# Fitting a minibinder to a dioxygenase ferredoxin subunit

A site that mixes acidic side chains with an exposed tryptophan and small nonpolar residues poses a chemical problem: a binder must cover the oily surface without stranding nearby charges away from water or a partner. Here the site belongs to the ferredoxin subunit of 3-phenylpropionate/trans-cinnamate dioxygenase from Actinomycetes.

Target sequence: MADFHDAVPVDWIGPGETATVIVDGFPVAVANVDGEYFAFQNLCPHQGSVLGGRPLDEGCFIICPQHASRYDVRTGTCVRPSSSDGFNQDLMVFPTRVEDEVVQIQL

Starting minibinder, 78 residues: QMSFEEILATIPNPKMREAFREAYEQLKKRMPGMTAKEAFKEFRKILQEIMKERGLPKSDFPPKSLLAFKRRLRALLN

The predicted pose of the binder on its target:
Amino acid sequence: MADFHDAVPVDWIGPGETATVIVDGFPVAVANVDGEYFAFQNLCPHQGSVLGGRPLDEGCFIICPQHASRYDVRTGTCVRPSSSDGFNQDLMVFPTRVEDEVVQIQL
Amino acid sequence: QMSFEEILATIPNPKMREAFREAYEQLKKRMPGMTAKEAFKEFRKILQEIMKERGLPKSDFPPKSLLAFKRRLRALLN
């Protein structure tokens, strides 16, 4: 059975915010998009810059600090490729749900 | 389940540990008659108010310490 793991209380991540959380020993980024929670790989797929903890651009995009690739956190879609070389791999995303005011993530 | 002092030990910032302890002291005054779910919600409210007053950002607070406290409240109030 695939299990959902407790990750973070809902009120610890405000709208437009993200955080890195440890789920089953693995760092995962969690974003709050207008009260909906999305989970994705914590490191940019290009060169491994940390994404979790960065604010969302326009409420739902995360920007890699290194080469400005831009991802829709709701789907993982790369919407702007790396400025250095055009790298455009999507983020890996993970299922989420909210149980008793705690965001849970399925890895 | 972790004891309260064991949970405090998981919080590296001593000012955060003080805030956590104070939030628990305030919660204890309000806990009689609460379910574990209600107590955990009230605890998070109290803790966030204290953290705001003291300029302690949520980003420095490990979420797993809160989740360990949630589990402890379930044990105490079930």
């Amino acid at each position: 059975m695939a299990d959902f793991h407790d990750a973070v209380p809902v009120d610890w991540i405000g709208p437009g915010e993200t955080a890195t959380v440890i789920v089953d020993g693995f760092p995962v980024a969690v974003a709050n998009v207008d009260g909906e929670y999305f989970a994705f790989q914590n490191l940019c797929p290009h060169q491994g810059s940390v994404l979790g903890g960065r604010p969302l651009d326009e409420g739902c995009f995360i920007i890699c600090p290194q080469h400005a690739s831009r991802y829709d956190v709701r789907t993982g879609t790369c919407v702007r490729p790396s400025s250095s070389d055009g790298f455009n791999q999507d983020l890996m995303v993970f299922p989420t749900r909210v149980e008793d005011e705690v965001v849970q993530i399925q890895l | 389940q972790m004891s309260f002092e064991e949970i405090l030990a998981t919080i590296p910032n001593p000012k955060m540990r003080e805030a956590f302890r104070e939030a628990y002291e305030q919660l204890k005054k309000r806990m009689p008659g609460m379910t574990a779910k209600e107590a955990f919600k009230e605890f998070r409210k109290i803790l966030q108010e204290i953290m705001k007053e003291r300029g302690l950002p949520k980003s420095d607070f490990p979420p797993k310490s809160l989740l360990a406290f949630k589990r402890r409240l379930r044990a105490l109030l079930n």

All structures and outcomes here are computed, and none rests on a binding measurement.

Binder helix 3 faces target P9, D11, W12, D100 and E101. The following loop also meets target D11 and W12, while helix 4 lies along the target strand from D6 to P9 and reaches V102. Each candidate is compared with the parent, the best design so far, and its substitutions carry forward only if it becomes the new parent.

Candidate 1 substitutes K to I at position 41 in helix 3, where the lysine rests against target E101 and forms a salt bridge with it. Under this substitution, predicted binding is far worse. No reliable pose emerges, plausibly because isoleucine cannot pair with the carboxylate.

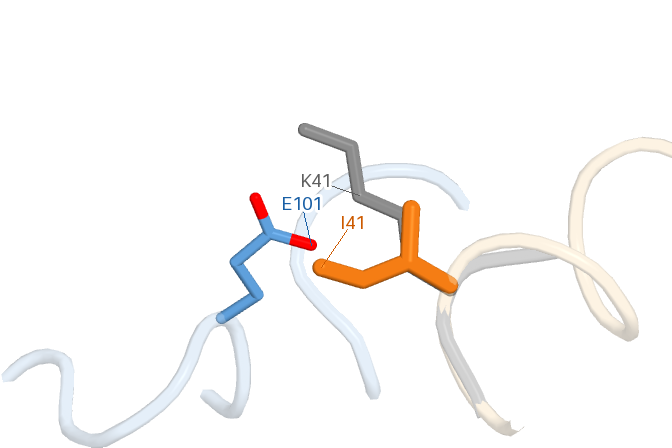
K to I at position 41 near target E101, overlaid on the parent's pose, with the old side chain gray, the new one orange and target residues blue. In every panel, a dashed line is a polar contact in that particular model; the discussion ignores those that don't recur across predictions.

Candidate 2 combines K to D at position 41, Q to L at position 48 and F to N at position 61. K41 pairs with target E101, Q48 in helix 3 hydrogen-bonds to target D11, and both Q48 and loop residue F61 touch target W12. The result is likely a far poorer binder than the parent. Its placement is uncertain. An aspartate facing a glutamate could be repelled, but the three effects cannot be separated.

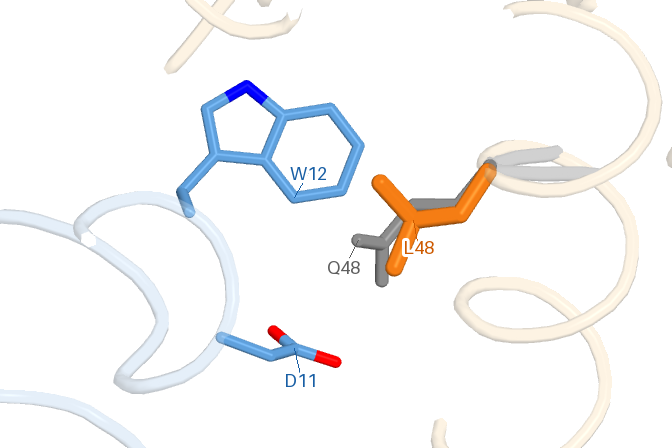
Q to L at position 48 near target D11 and W12, overlaid on the parent's pose.

Candidate 3 substitutes F to M at position 61, where the loop's phenylalanine lies against target W12. With methionine, the binder may well bind far more avidly, and it becomes the parent. M61 keeps the contact, while binder R44 now touches the same tryptophan and K58 gains a backbone hydrogen bond to it. A flexible nonpolar chain may let its neighbors settle around the indole ring.

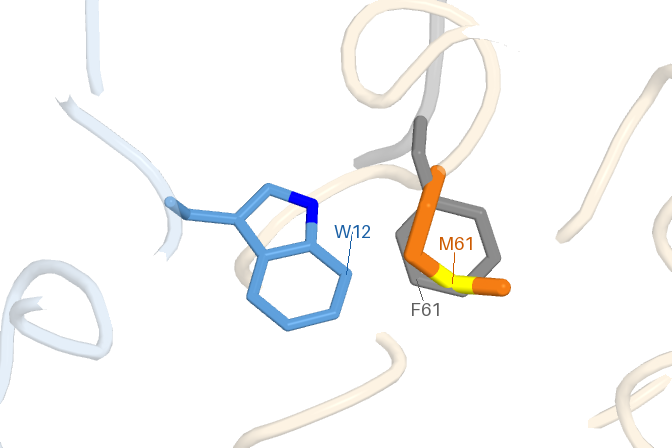
F to M at position 61 beside target W12.

Candidate 4 combines M to I at position 51, K to E at position 64 and L to I at position 67. M51 in helix 3 touches target W12. In helix 4, K64 has no lasting contact and L67 covers target D6, A7 and V102. The predicted consequence for complex formation is a gain, and all three carry forward. I51 stays on target W12, E64 reaches target I22, and I67 keeps target D6 and A7 but leaves V102. Binder K58 loses its new backbone hydrogen bond. Helix 4 may sit better, though no single substitution can take the credit.

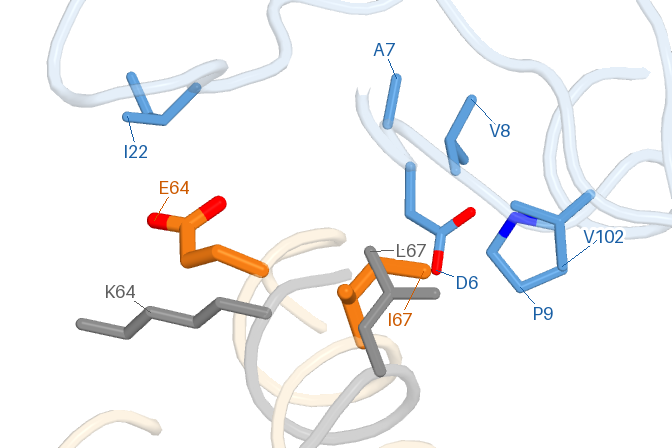
L to I at position 67 and K to E at position 64, with target D6, A7, I22 and V102.

Candidate 5 substitutes L to F at position 66 in helix 4, where leucine contacts target P9 and W12. Under this change, modelled binding is much worse. F66 touches both residues, but binder F40 loses target P9 and binder L47 loses target W12. The larger ring probably crowds its neighbors off the surface.

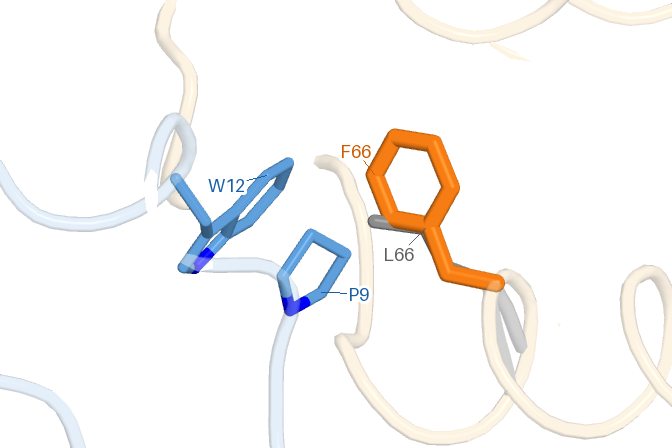
L to F at position 66 beside target P9 and W12.

Candidate 6 substitutes P to K at position 63 in helix 4, where proline sits on target V8 and V21. Lysine here likely makes a much poorer binder than the parent. No dependable complex is predicted. A long, charged chain presumably suits these valines less well than a compact nonpolar ring.

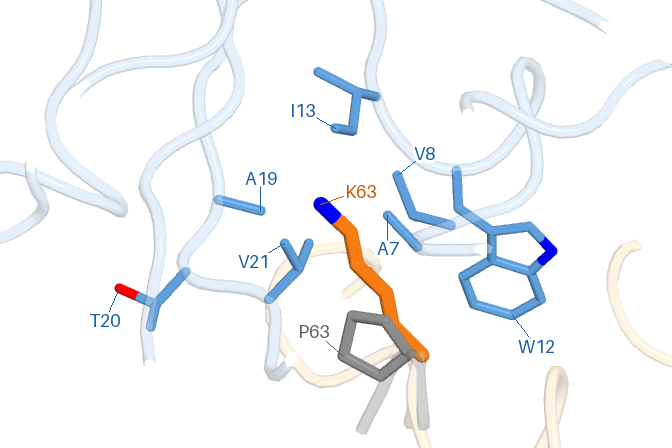
P to K at position 63 near target V8 and V21, overlaid on the parent's pose.

Candidate 7 combines K to A at position 58, E to G at position 64 and K to R at position 70. Loop residue K58 hydrogen-bonds to the target D11 backbone and lies against W12. E64 touches target I22, and K70 in helix 4 pairs with target D6 and touches V102. With these changes, the binder may well bind far less avidly. The pose shifts: A58 and G64 make no stable contact, and R70 moves onto target P9 and pairs with D11 and E101. Binder F40 and R44 gain contacts around target W12, but binder K37 loses target D100. The new contacts apparently fail to repay those lost.

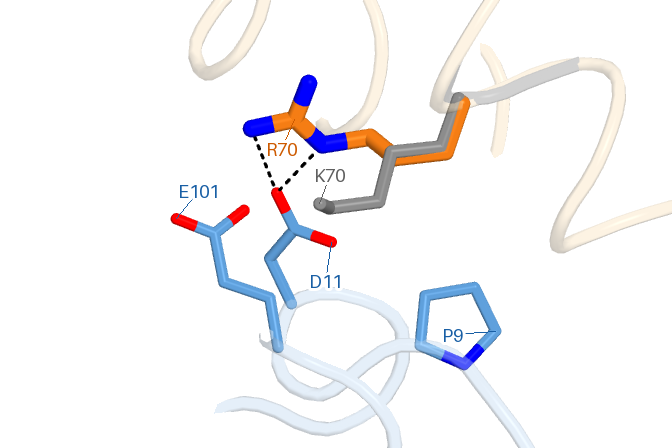
K to R at position 70 with target P9, D11 and E101, the parent overlaid on the new pose.

Candidate 8 substitutes I to T at position 67, which rests on target D6 and A7. The computed consequence for complex formation is a large loss, and the pose is unresolved. Threonine keeps the branched shape but is smaller and polar, suggesting that this spot needs nonpolar bulk.

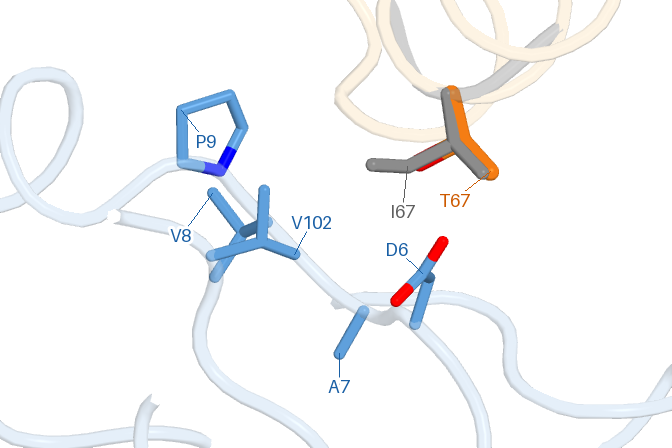
I to T at position 67 near target D6 and A7, overlaid on the parent's pose.

Candidate 9 substitutes L to W at position 47 in helix 3, another contact with target W12. Under this substitution, binding is expected to be far worse. There is no trustworthy pose to inspect, but a second indole may not fit among the side chains already surrounding the first.

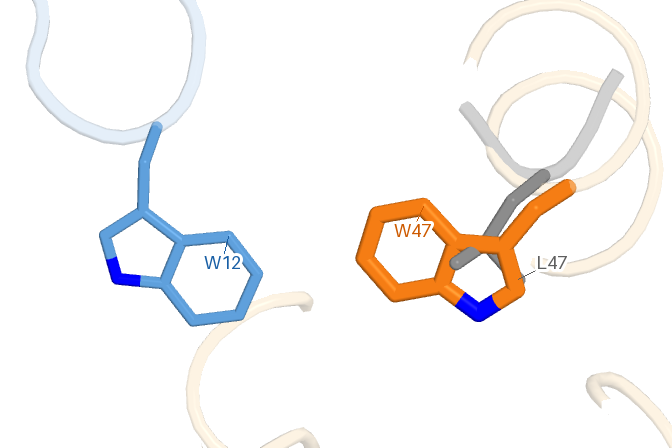
L to W at position 47 with target W12.

Candidate 10 combines E to D at position 64, I to V at position 67 and K to I at position 70. In the parent, these meet target I22, D6 and A7, and D6 and V102, respectively. The trio likely gives a far poorer binder. D64 only grazes target I22, V67 contacts target D6, V8 and P9, and I70 keeps target V102 without the D6 salt bridge. Binder K37 switches from target D100 to E101, which loses its bridge to binder K41. Disrupted charge pairing is a plausible cause.

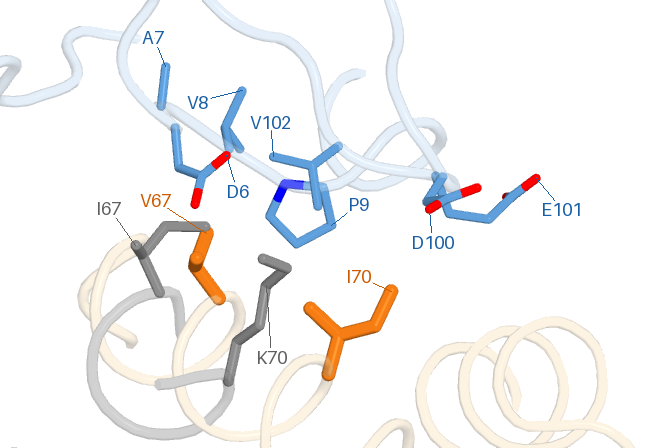
I to V at position 67 and K to I at position 70, with target D6 through P9 and D100 through V102.

Candidate 11 combines L to Y at position 47, Q to K at position 48 and E to V at position 64. L47 and Q48 flank target W12, Q48 hydrogen-bonds to target D11, and E64 meets target I22. With this set, the binder may well bind much less avidly. Y47 and K48 still touch the tryptophan, and K48 forms a salt bridge with target D11. However, V64 loses its contact and binder K58 loses its bond to the target D11 backbone. An added salt bridge does not seem to offset the other changes.

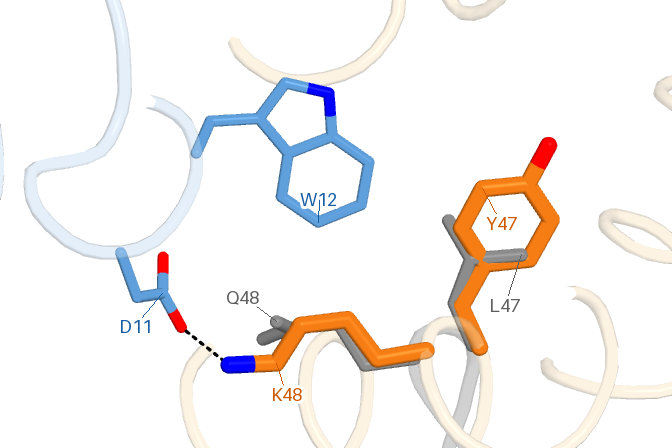
Q to K at position 48 and L to Y at position 47, with target D11 and W12.

Candidate 12 combines K to L at position 37, R to N at position 44 and K to R at position 70. In helix 3, K37 pairs with target D100, while R44 bridges target D11 and E101 and covers P9 and W12. K70 pairs with target D6. The predicted consequence is a large loss in binding. L37 touches target D100 and E101, N44 scarcely reaches target P9 and W12, and R70 pairs with target D6 and D100. Binder K41, Q48 and K58 also lose polar links, so target D11 and E101 are probably left short of partners.

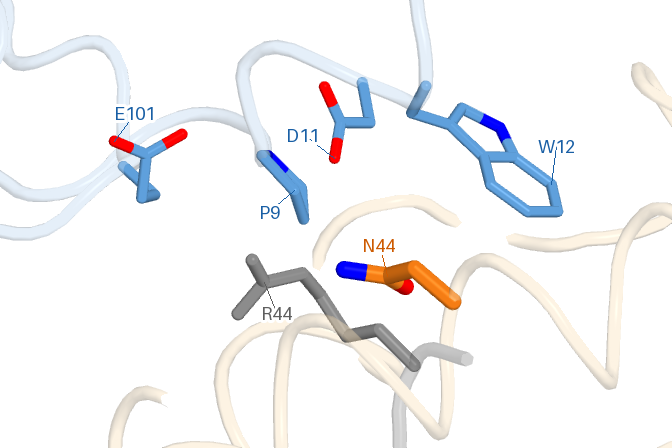
R to N at position 44 with target P9, D11, W12 and E101.

Candidate 13 substitutes F to L at position 40 in helix 3, where the ring lies against target P9. Under this change, predicted binding is far worse, with no well-defined pose. Aromatic faces often stack favorably on proline, and leucine may be too small to fill the same space.

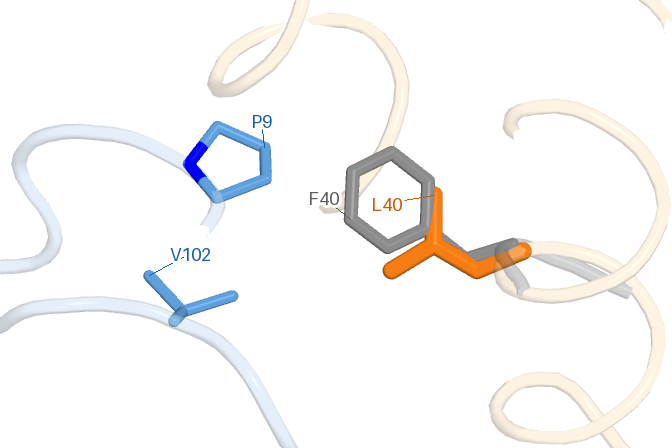
F to L at position 40 near target P9 and V102, overlaid on the parent's pose.

Candidate 14 combines K to H at position 41, R to Y at position 44 and L to M at position 66. K41 pairs with target E101, R44 pairs with target D11 and E101, and L66 touches target P9 and W12. This is likely a much poorer binder than the parent, and it cannot be placed with confidence. Histidine and tyrosine are mostly uncharged at neutral pH, so lost salt bridges are a reasonable suspect.

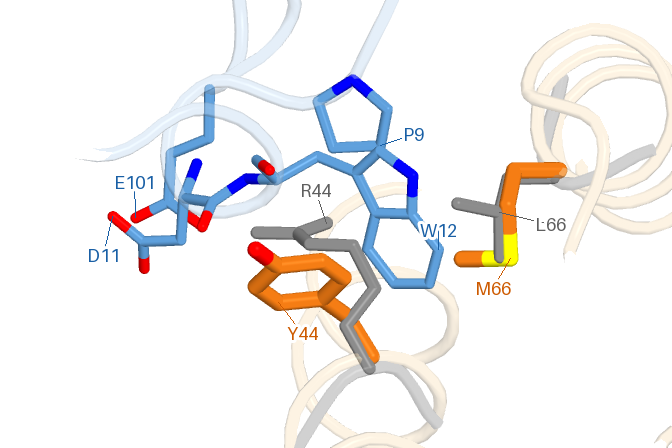
R to Y at position 44 and L to M at position 66, with target P9, D11, W12 and E101.

Candidate 15 combines K to R at position 41, Q to F at position 48 and L to M at position 66. The old residues contact target E101, D11 and W12, and P9 and W12, respectively. With these substitutions, the binder may well bind far less avidly. R41 preserves the salt bridge, but F48 only brushes target W12 and M66 keeps only target P9. Thinner packing around the tryptophan may be responsible, even though binder K58 regains its backbone hydrogen bond there.

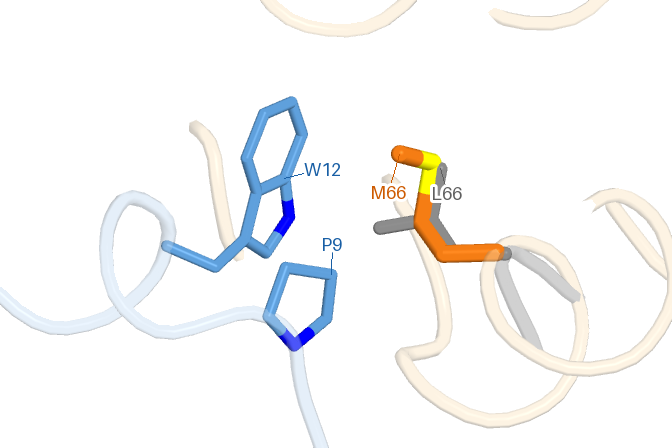
L to M at position 66 with target P9 and W12.

Candidate 16 substitutes K to L at position 58, where lysine lies against target W12 and bonds to the D11 backbone. The modelled consequence for complex formation is a large loss, leaving the pose uncertain. Leucine offers nonpolar surface but lacks lysine's reach and hydrogen-bonding tip, which may explain the result.

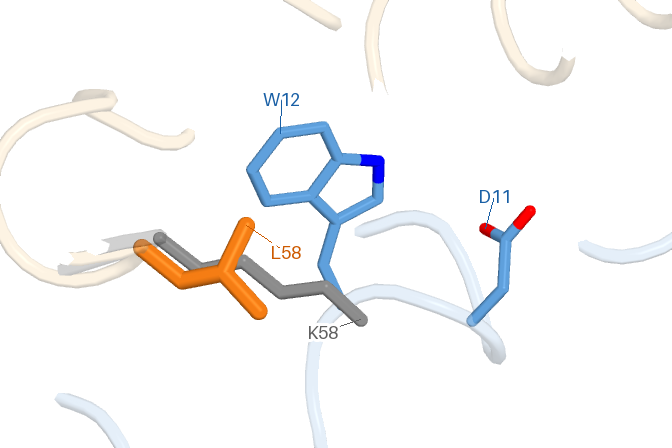
K to L at position 58 near target D11 and W12, overlaid on the parent's pose.

Candidate 17 substitutes Q to L at position 48, where glutamine hydrogen-bonds to target D11 and touches W12. Under this substitution, predicted binding is better, and the candidate becomes the parent. L48 nestles against both residues, and binder K58 regains its backbone hydrogen bond to target W12. Snug packing seems to outweigh the glutamine's hydrogen bond. Candidate 2 carried the same substitution, so its loss probably came from the accompanying changes or the different parent.

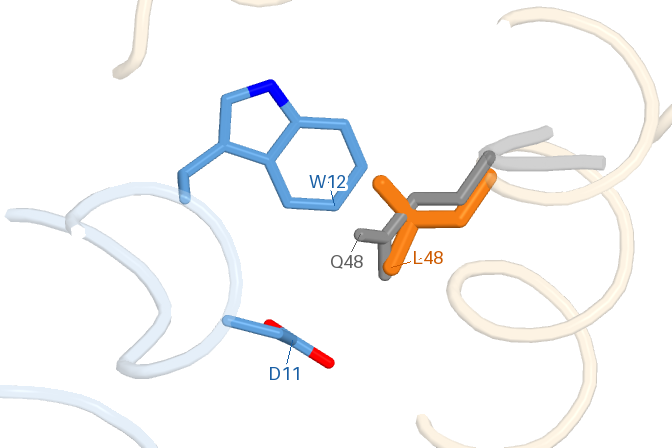
Q to L at position 48 beside target D11 and W12.

Candidate 17 is the best design overall and is predicted to bind far better than the start, with a confidently modelled interface. It differs from the start by L48, I51, M61, E64 and I67.

Final sequence: QMSFEEILATIPNPKMREAFREAYEQLKKRMPGMTAKEAFKEFRKILLEIIKERGLPKSDMPPESLIAFKRRLRALLN

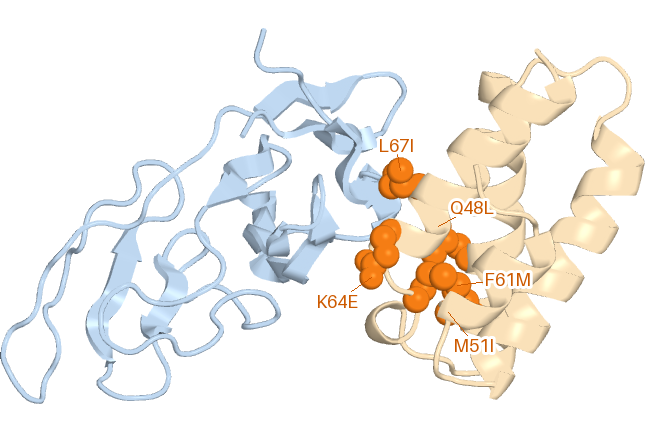
The final complex, with the target pale blue, the binder pale orange and the side chains that differ from the start as orange spheres.

## What this target wants from a binder

The predictions favor surrounding target W12 with aliphatic side chains: binder L47, L48, M61 and L66. Binder K58 adds both packing and hydrogen bonds there. Aromatic residues at 47, 48, 61 and 66 fare worse, although the one at 48 appears only alongside other substitutions. At binder position 40, against target P9, phenylalanine is preferred to leucine.

For the target's acids, the predictions favor long, positive side chains: binder K37 for D100, K41 for E101, R44 for D11 and E101, and K70 for D6. Only position 41 is tested alone. Along the target's strands, they favor compact nonpolar residues, binder P63 and I67, while E64 and I51 are supported only as part of a group.

The changes to avoid are removing those positive charges, crowding the tryptophan with rings, and placing polar side chains at binder positions 63 or 67.